Engineer: A tryptophan on one of the target's helices is the landmark of this site. The target is a JAB domain-containing protein from Pseudomonadota: MWKHPFNPDSKILIEENVLNIFDRYRQNSPEKPESGGILLGYRRNYHIHIVDATAPQLHDRRSLFQFFRKDQLHQEYATKRWLNSGETVDYLGEWHTHPEQYPSPSILDKTEWRKIIQSQVNPMIFLIVGTHRDIWLGVGKGDNLLQASNILDF

The starting design is a 66-residue minibinder: MAYQLVNQGRDGRWWLAGLSPRERIEGAMTAEELLAQAETDEEREYLEASMATMSRLLAEHRRAQQ

Co-folded model of the target and the binder:
Amino acid sequence: MWKHPFNPDSKILIEENVLNIFDRYRQNSPEKPESGGILLGYRRNYHIHIVDATAPQLHDRRSLFQFFRKDQLHQEYATKRWLNSGETVDYLGEWHTHPEQYPSPSILDKTEWRKIIQSQVNPMIFLIVGTHRDIWLGVGKGDNLLQASNILDF
Amino acid sequence: MAYQLVNQGRDGRWWLAGLSPRERIEGAMTAEELLAQAETDEEREYLEASMATMSRLLAEHRRAQQ
């Protein structure tokens, strides 16, 4: 569970099924390309509940240092989830992997994310999965990208 | 414009996915306005494909709701 960096009483929760997707794609060997997808879930007042995610698709553009979600299956999956949930489960942001234990965003990550943040009204979630269990979680709003702190980090 | 997701409303208007109902009213766009946000031909082609995907699935969903 993470604390929302723009609203001190708000939490960000990730469902176990989403954590299992991250476990499948973590860059835990040097030849694995960067993986990623979108994050889906609820905005409940100021709380964020990530309940689903997409995974790499055939037509995505992947390299050791980049993941571009070009495949239409991300849009298709998100649309089906949104329609089938009565328009309540929706796009929250995106995730990708880094080949480092303690991930942090690159200059390229920040450049790409700024384009998303500037076009979106709601705070957007950006998540990086490290080689082990560590996650970098950020929230973008306006001109700001702030890291969320993990509440259980003792 | 990173490869963003789209949604379409009953009135045929568009918005970037993730908007609340109130935000959709303010953020609703024509197809042309949405496509104008693309900075490259590749981004525009992606948006056109996403809009086609959304329109097809929305029509299928509405038929299934009868």

How do they meet?

Analyst: All structures and effects on binding here come from a model's predictions, not from measurement. That tryptophan, target W82, touches binder N7, W15 and M54. The binder's third helix lies along the target's helix from Q72 to L83, while its N-terminal loop reaches target F68, R69 and K70. Each candidate is built on the best design so far, the baseline, and compared with it.

Engineer: If the binder carried Q4N and L5F, would its binding get stronger?

Analyst: No, it is predicted to weaken, so the baseline stays. In the N-terminal loop, N4 keeps the hydrogen bonds to target S119 and Q120, but the shorter side chain loses I116. F5 retains leucine's contacts with target I38, Q75 and Y91 and adds R69 and H74. The ring may be too bulky, though either mutation could be responsible.

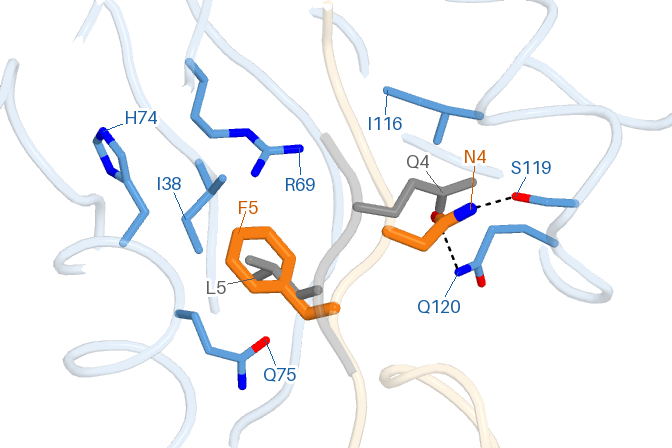
L5F and Q4N near target I38, Q75 and S119, with old side chains gray, new ones orange and target residues blue. Dashes in these pictures mark polar contacts in a single prediction; a bond that most other predictions lack is treated as absent in the text.

Engineer: Can Y3F, E23Q and S50A be regarded as beneficial for engaging the target?

Analyst: Yes, the predictions favor them, and this becomes the baseline. F3 stays against target F68 and K70, and both it and binder M1 form backbone hydrogen bonds with target R69. Q23, in the first helix, sheds a charge but keeps its contacts with target V121 and N122. A50, in the third helix, gives up serine's side-chain bond to target Q72. Better seating of the N-terminus may help, but no single mutation can take the credit.

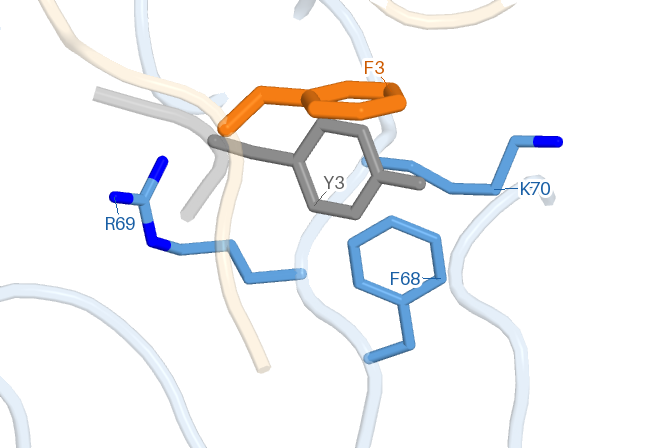
Y3F beside target F68, R69 and K70.

Engineer: Do Q8Y and E42K reduce the binder's affinity?

Analyst: Yes, predicted affinity falls sharply, and both are dropped. Q8, on the first strand, only grazes target W82, and tyrosine finds no lasting partner. E42, in the third helix, forms salt bridges with target R61 and K70, which lysine loses. Putting a positive charge beside those basic residues is the likelier cause.

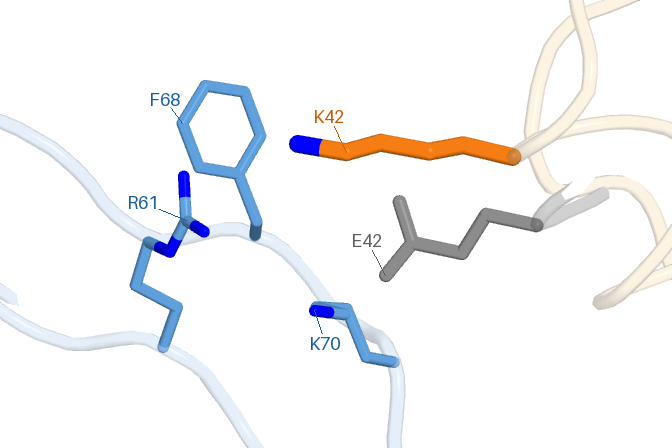
E42K with target R61, F68 and K70.

Engineer: Would A17G, E39P and A50S strengthen binding?

Analyst: No, modelled binding stays about the same, as does the baseline. Loop residue G17 loses alanine's contact with target Y91 but has a backbone bond to Q120. P39 gives up a faint contact with target K115. S50 restores the hydrogen bond to target Q72, with no net gain in this combination.

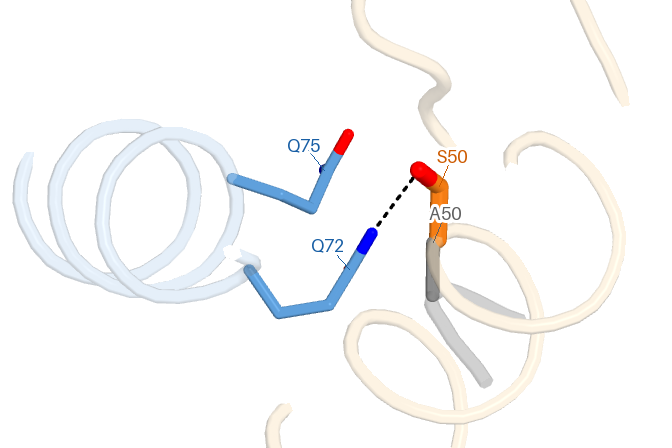
A50S beside target Q72 and Q75.

Engineer: Are Q8E and L16N beneficial?

Analyst: No, they are predicted to be detrimental and are left behind. E8 skims target W82 much as glutamine does. On the second strand, L16 rests against target S119, whereas asparagine hydrogen-bonds to that residue's backbone. The new bond may not repay the lost nonpolar contact, though the added charge at position 8 could also matter.

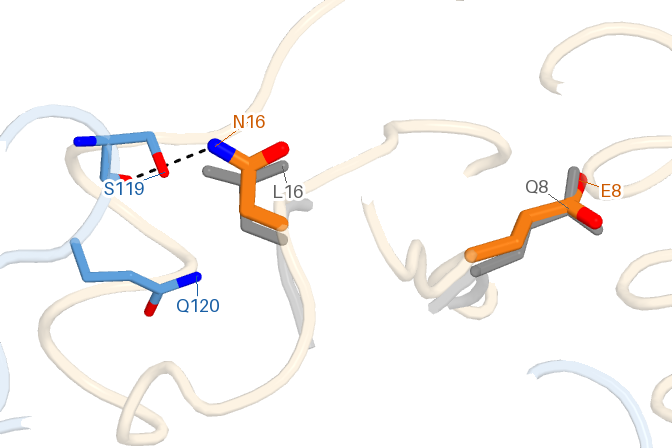
L16N and Q8E, with target S119 and Q120.

Engineer: Does E39S lower affinity?

Analyst: No, computed affinity seems steady, and the baseline keeps E39. This loop glutamate only brushes target K115, and serine makes no consistent contact. Opposite charges that hardly meet apparently contribute little.

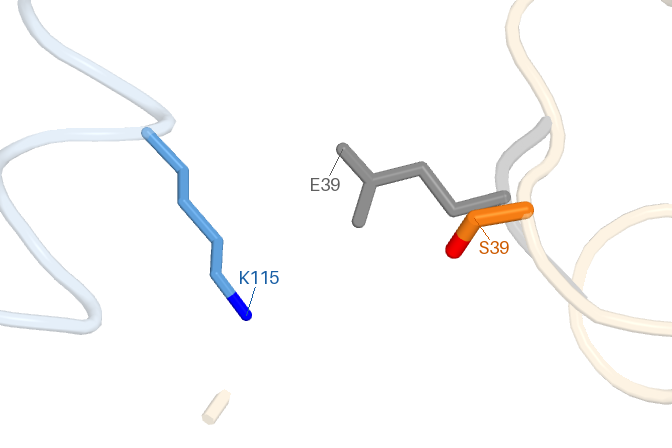
E39S near target K115.

Engineer: With V6Y and G18K, would the binder hold more tightly?

Analyst: No, predicted binding is far weaker, and the pair is discarded. The model cannot place this candidate reliably, so only the old contacts are informative. V6, on the first strand, bonds through its backbone to target Q75, and loop residue G18 does so to D90 and N122. Such close backbone approaches may leave no room for large side chains.

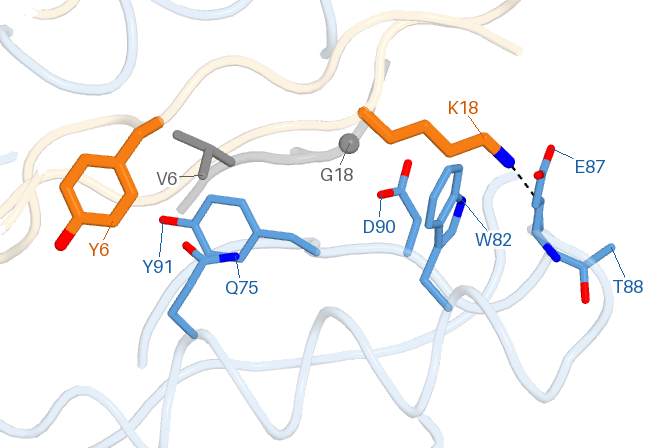
G18K and V6Y with target Q75, W82, D90 and Y91.

Engineer: Can V6H and H61F be counted as helpful?

Analyst: No, they are strongly detrimental in the prediction, so the baseline holds. H6 loses the backbone bond to target Q75 and just reaches T79, while binder M54 loses target W82. F61, late in the third helix, touches target L83 as histidine does. That points toward position 6, without isolating it.

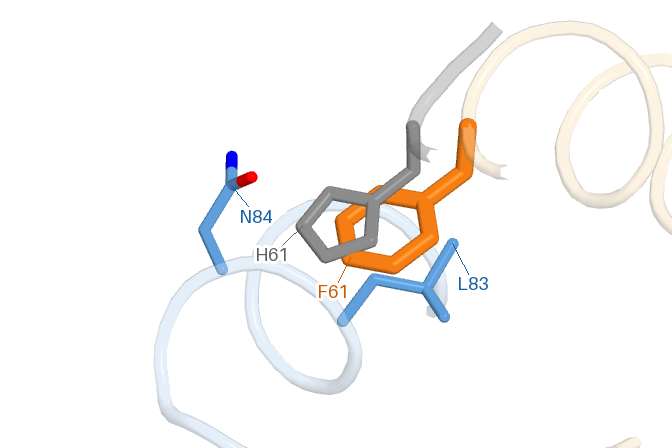
H61F beside target L83 and N84.

Engineer: Do A2I, V6A and L58N cost affinity?

Analyst: Yes, a great deal by the model's estimate, and none is kept. I2 moves from target R69 to E112 and I116, and binder M1 and F3 lose their backbone-to-backbone bonds with R69. A6 keeps its bond to target Q75. In the third helix, polar N58 largely lets go of target L83, a natural partner for leucine. Either the shifted N-terminus or the lost nonpolar packing could contribute.

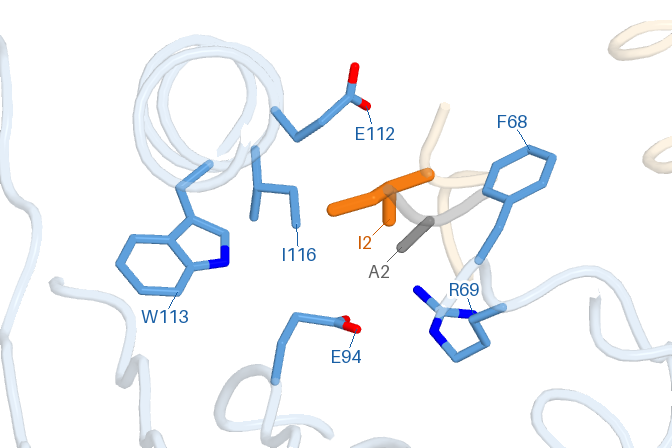
A2I among target R69, E112 and I116.

Engineer: If the binder carried R24L, A49P and L58A, would it bind better?

Analyst: No, it is expected to bind far more weakly, and the baseline stands. No dependable arrangement of the complex emerges. Leucine cannot replace the salt bridge from R24, in the first helix, to target E87. Proline could distort the third helix where A49 meets target Q72, and alanine has less reach toward target L83. Any of these might be at fault.

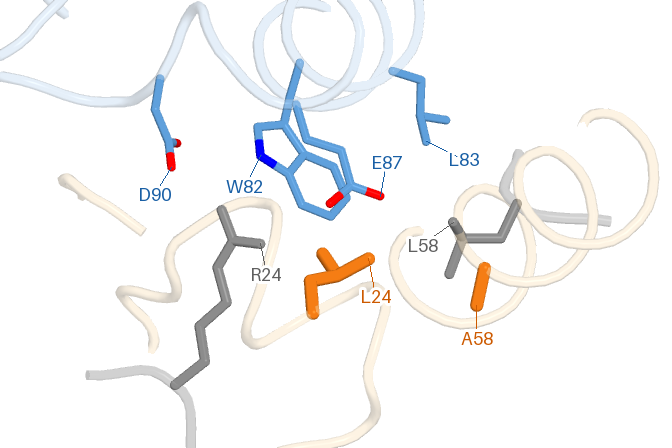
R24L and L58A, laid onto the earlier design's pose, with target W82, L83, E87 and D90.

Engineer: Are L19V and L57E an advantage?

Analyst: No, they are predicted to be inconsequential together and are not adopted. Loop residue V19 trades packing against target V121 for a backbone bond to Q120. E57, in the third helix, still touches target T79 and K80 but brings its negative charge near E76. The neighboring lysine may offset that repulsion. Binder R24 also switches its salt bridge from target E87 to D90.

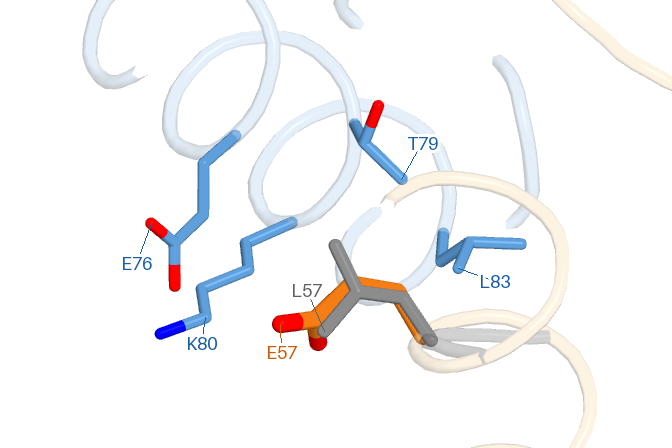
L57E beside target E76, T79 and K80.

Engineer: Do L16R and E42G reduce affinity?

Analyst: Yes, modelled affinity decreases, so neither stays. R16 makes only glancing contact with target S119 and Q120, where leucine sits against S119. G42 forfeits the salt bridges to target R61 and K70, and glycine tends to destabilize a helix. A new bridge from binder R56 to target E76 apparently fails to compensate.

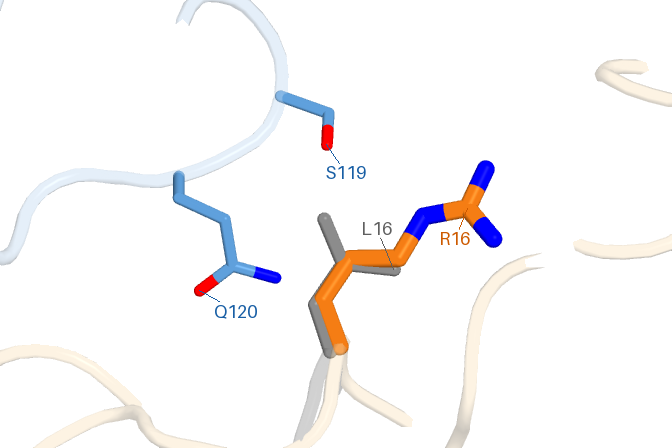
L16R near target S119 and Q120.

Engineer: Would F3Y and T53I make binding stronger?

Analyst: No, predicted binding is about level, leaving the baseline unchanged. Y3 reproduces phenylalanine's contacts with target F68, R69 and K70, suggesting that either ring serves. I53, in the third helix, adds target Q72 to its contact with E76, while binder A50 loses its bond to Q72 and E42 its bridge to target R61. These changes may cancel.

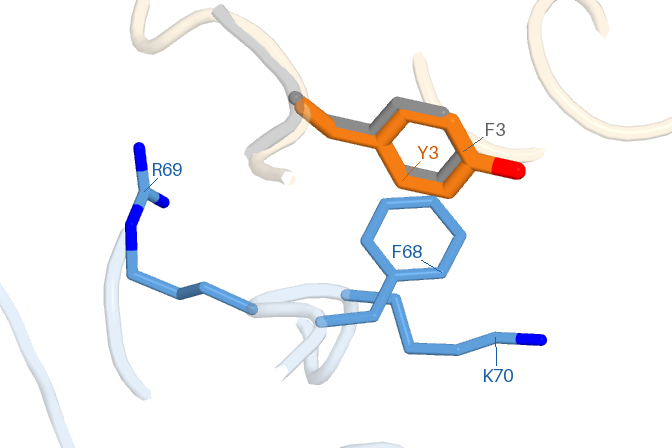
F3Y beside target F68, R69 and K70.

Engineer: Can A50D be regarded as beneficial?

Analyst: No, the prediction makes it detrimental, and alanine stays. Aspartate still touches target Q75 but loses the backbone bond to Q72, and binder Y46 loses its hold on Q72 too. With alanine and serine both accommodated, I infer that this close meeting of helices suits a small, uncharged residue.

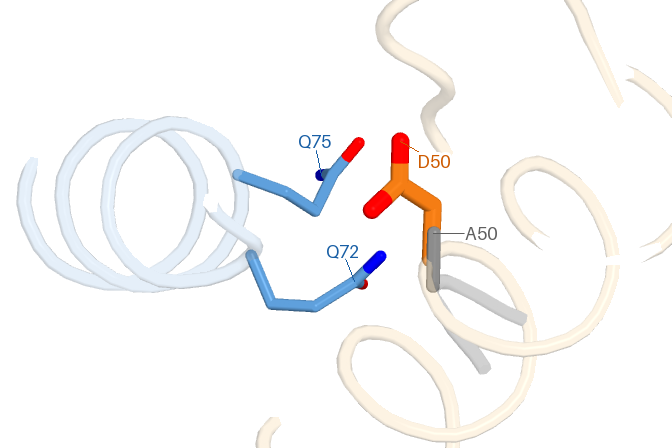
A50D beside target Q72 and Q75.

Engineer: Do L19R, E42S and L58I weaken affinity?

Analyst: Yes, computed affinity declines, and they are set aside. R19 exchanges leucine's packing against target V121 for fleeting contacts around it. I58 keeps target L83. S42 cannot form the salt bridges to target R61 and K70. Lysine, glycine and serine at position 42 all accompany weaker predictions, which suggests the acid matters, although each comes with other mutations.

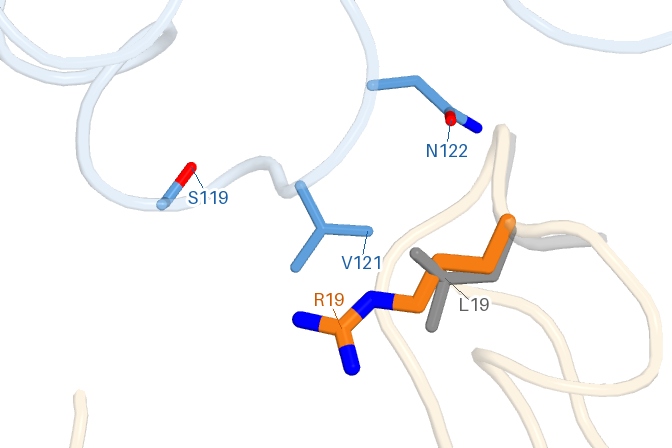
L19R near target S119, V121 and N122.

Engineer: Would the binder grip better with F3L, L19I and L58F?

Analyst: No, its predicted grip is much weaker, so the baseline remains. L3 keeps target F68 but loses K70, and binder M1, A2 and L5 lose contacts with target R69. I19 slips off target V121, while F58 still meets L83. The aromatic ring at position 3 may organize the whole N-terminal loop, but the other mutations cloud that inference.

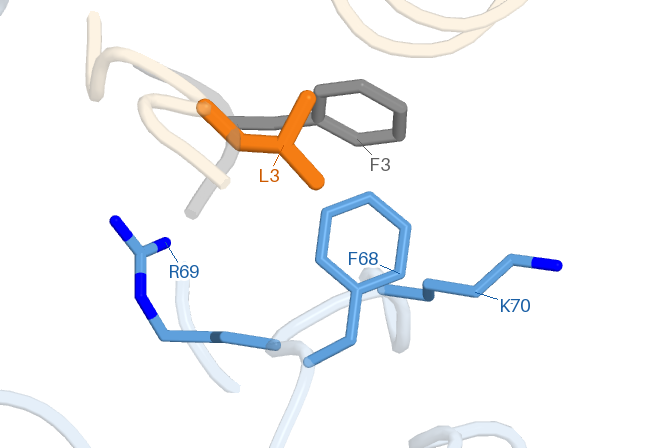
F3L beside target F68, R69 and K70.

Engineer: Do F3E and E39R benefit the interaction?

Analyst: No, they are expected to harm it and are not retained. E3 keeps the backbone bonds to target R69 and gains a salt bridge with K70, but loses the ring's packing against F68 and K70. R39 puts a positive charge near target K115, and binder E42 loses target R61. A new charge pair seems insufficient to cover these changes.

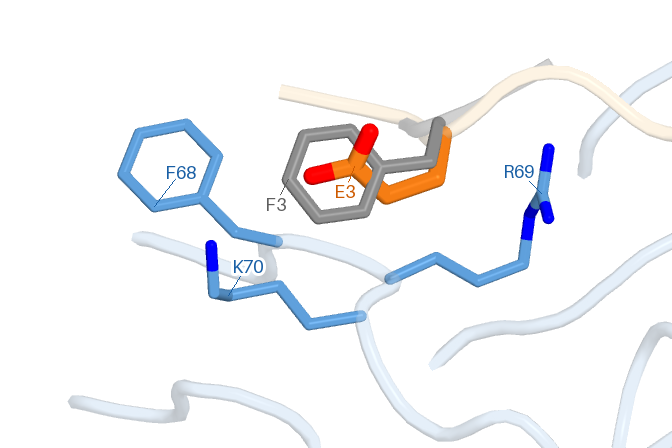
F3E beside target F68, R69 and K70.

Engineer: Does N7R reduce affinity?

Analyst: No, predicted affinity increases, making this the new baseline. On the first strand, asparagine simply lies against target W82. Arginine keeps that contact and adds a hydrogen bond to target T79 and a salt bridge with D90. Its long chain can rest on the ring while its charged tip reaches polar partners, which plausibly explains the gain despite binder M1 losing contacts.

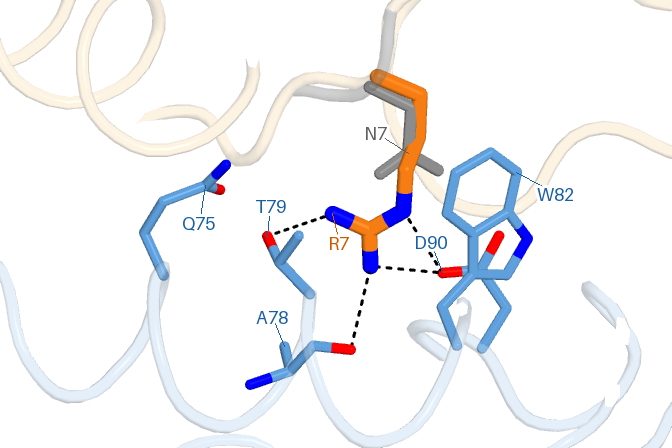
N7R with target T79, W82 and D90.

Engineer: If the binder carried R7Q and G27H, would binding get stronger?

Analyst: Yes, it is predicted to strengthen, and both are carried forward. Q7 loses target T79 but stays against W82 and holds D90 through a hydrogen bond instead of a salt bridge. In the first helix, H27 reaches target V121, where glycine has no stable contact. Binder R24 now touches target W82 and bridges to D90, perhaps taking over arginine 7's role. The two mutations' shares cannot be separated.

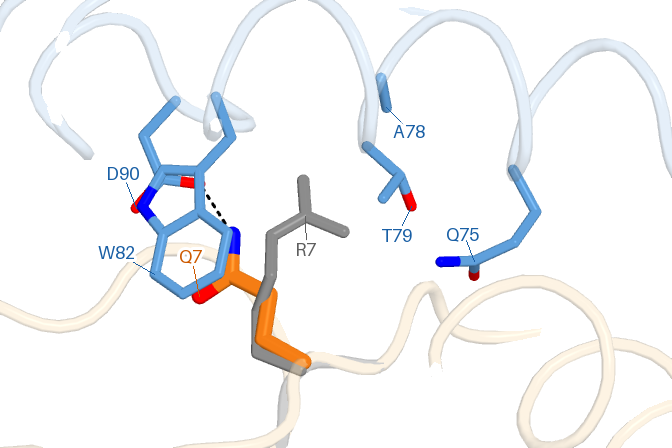
R7Q with target T79, W82 and D90.

Engineer: Which design is best overall?

Analyst: That one, which differs from the start by Y3F, N7Q, E23Q, G27H and S50A. Its predicted binding is far better than the starting design's, and its interface is modelled with confidence: MAFQLVQQGRDGRWWLAGLSPRQRIEHAMTAEELLAQAETDEEREYLEAAMATMSRLLAEHRRAQQ

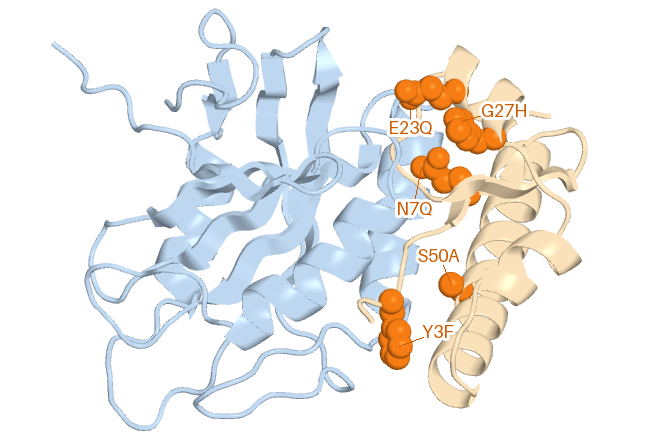
The whole final complex, with the target pale blue, the binder pale orange and side chains that differ from the start as orange spheres.

Engineer: What does this target want from a binder?

Analyst: The predictions favor surrounding target W82 with binder W15, M54, R24 and a long polar residue at position 7 that also reaches target D90. They favor an aromatic ring at position 3 against target F68 and K70, glutamate at 42 facing target R61 and K70, and a small, uncharged residue at 50 beside target Q72 and Q75. The best design also keeps V6 and G18 for close backbone bonds, holds leucines at 5, 16, 19 and 58, and sets H27 against target V121. Position 39 seems to offer little.

The predictions argue against aspartate at 50. Less certainly, because those mutations come in groups, they also disfavor bulk at 6 or 18, polar residues at 16, proline at 49, and losing the acid at 42 or the ring at 3.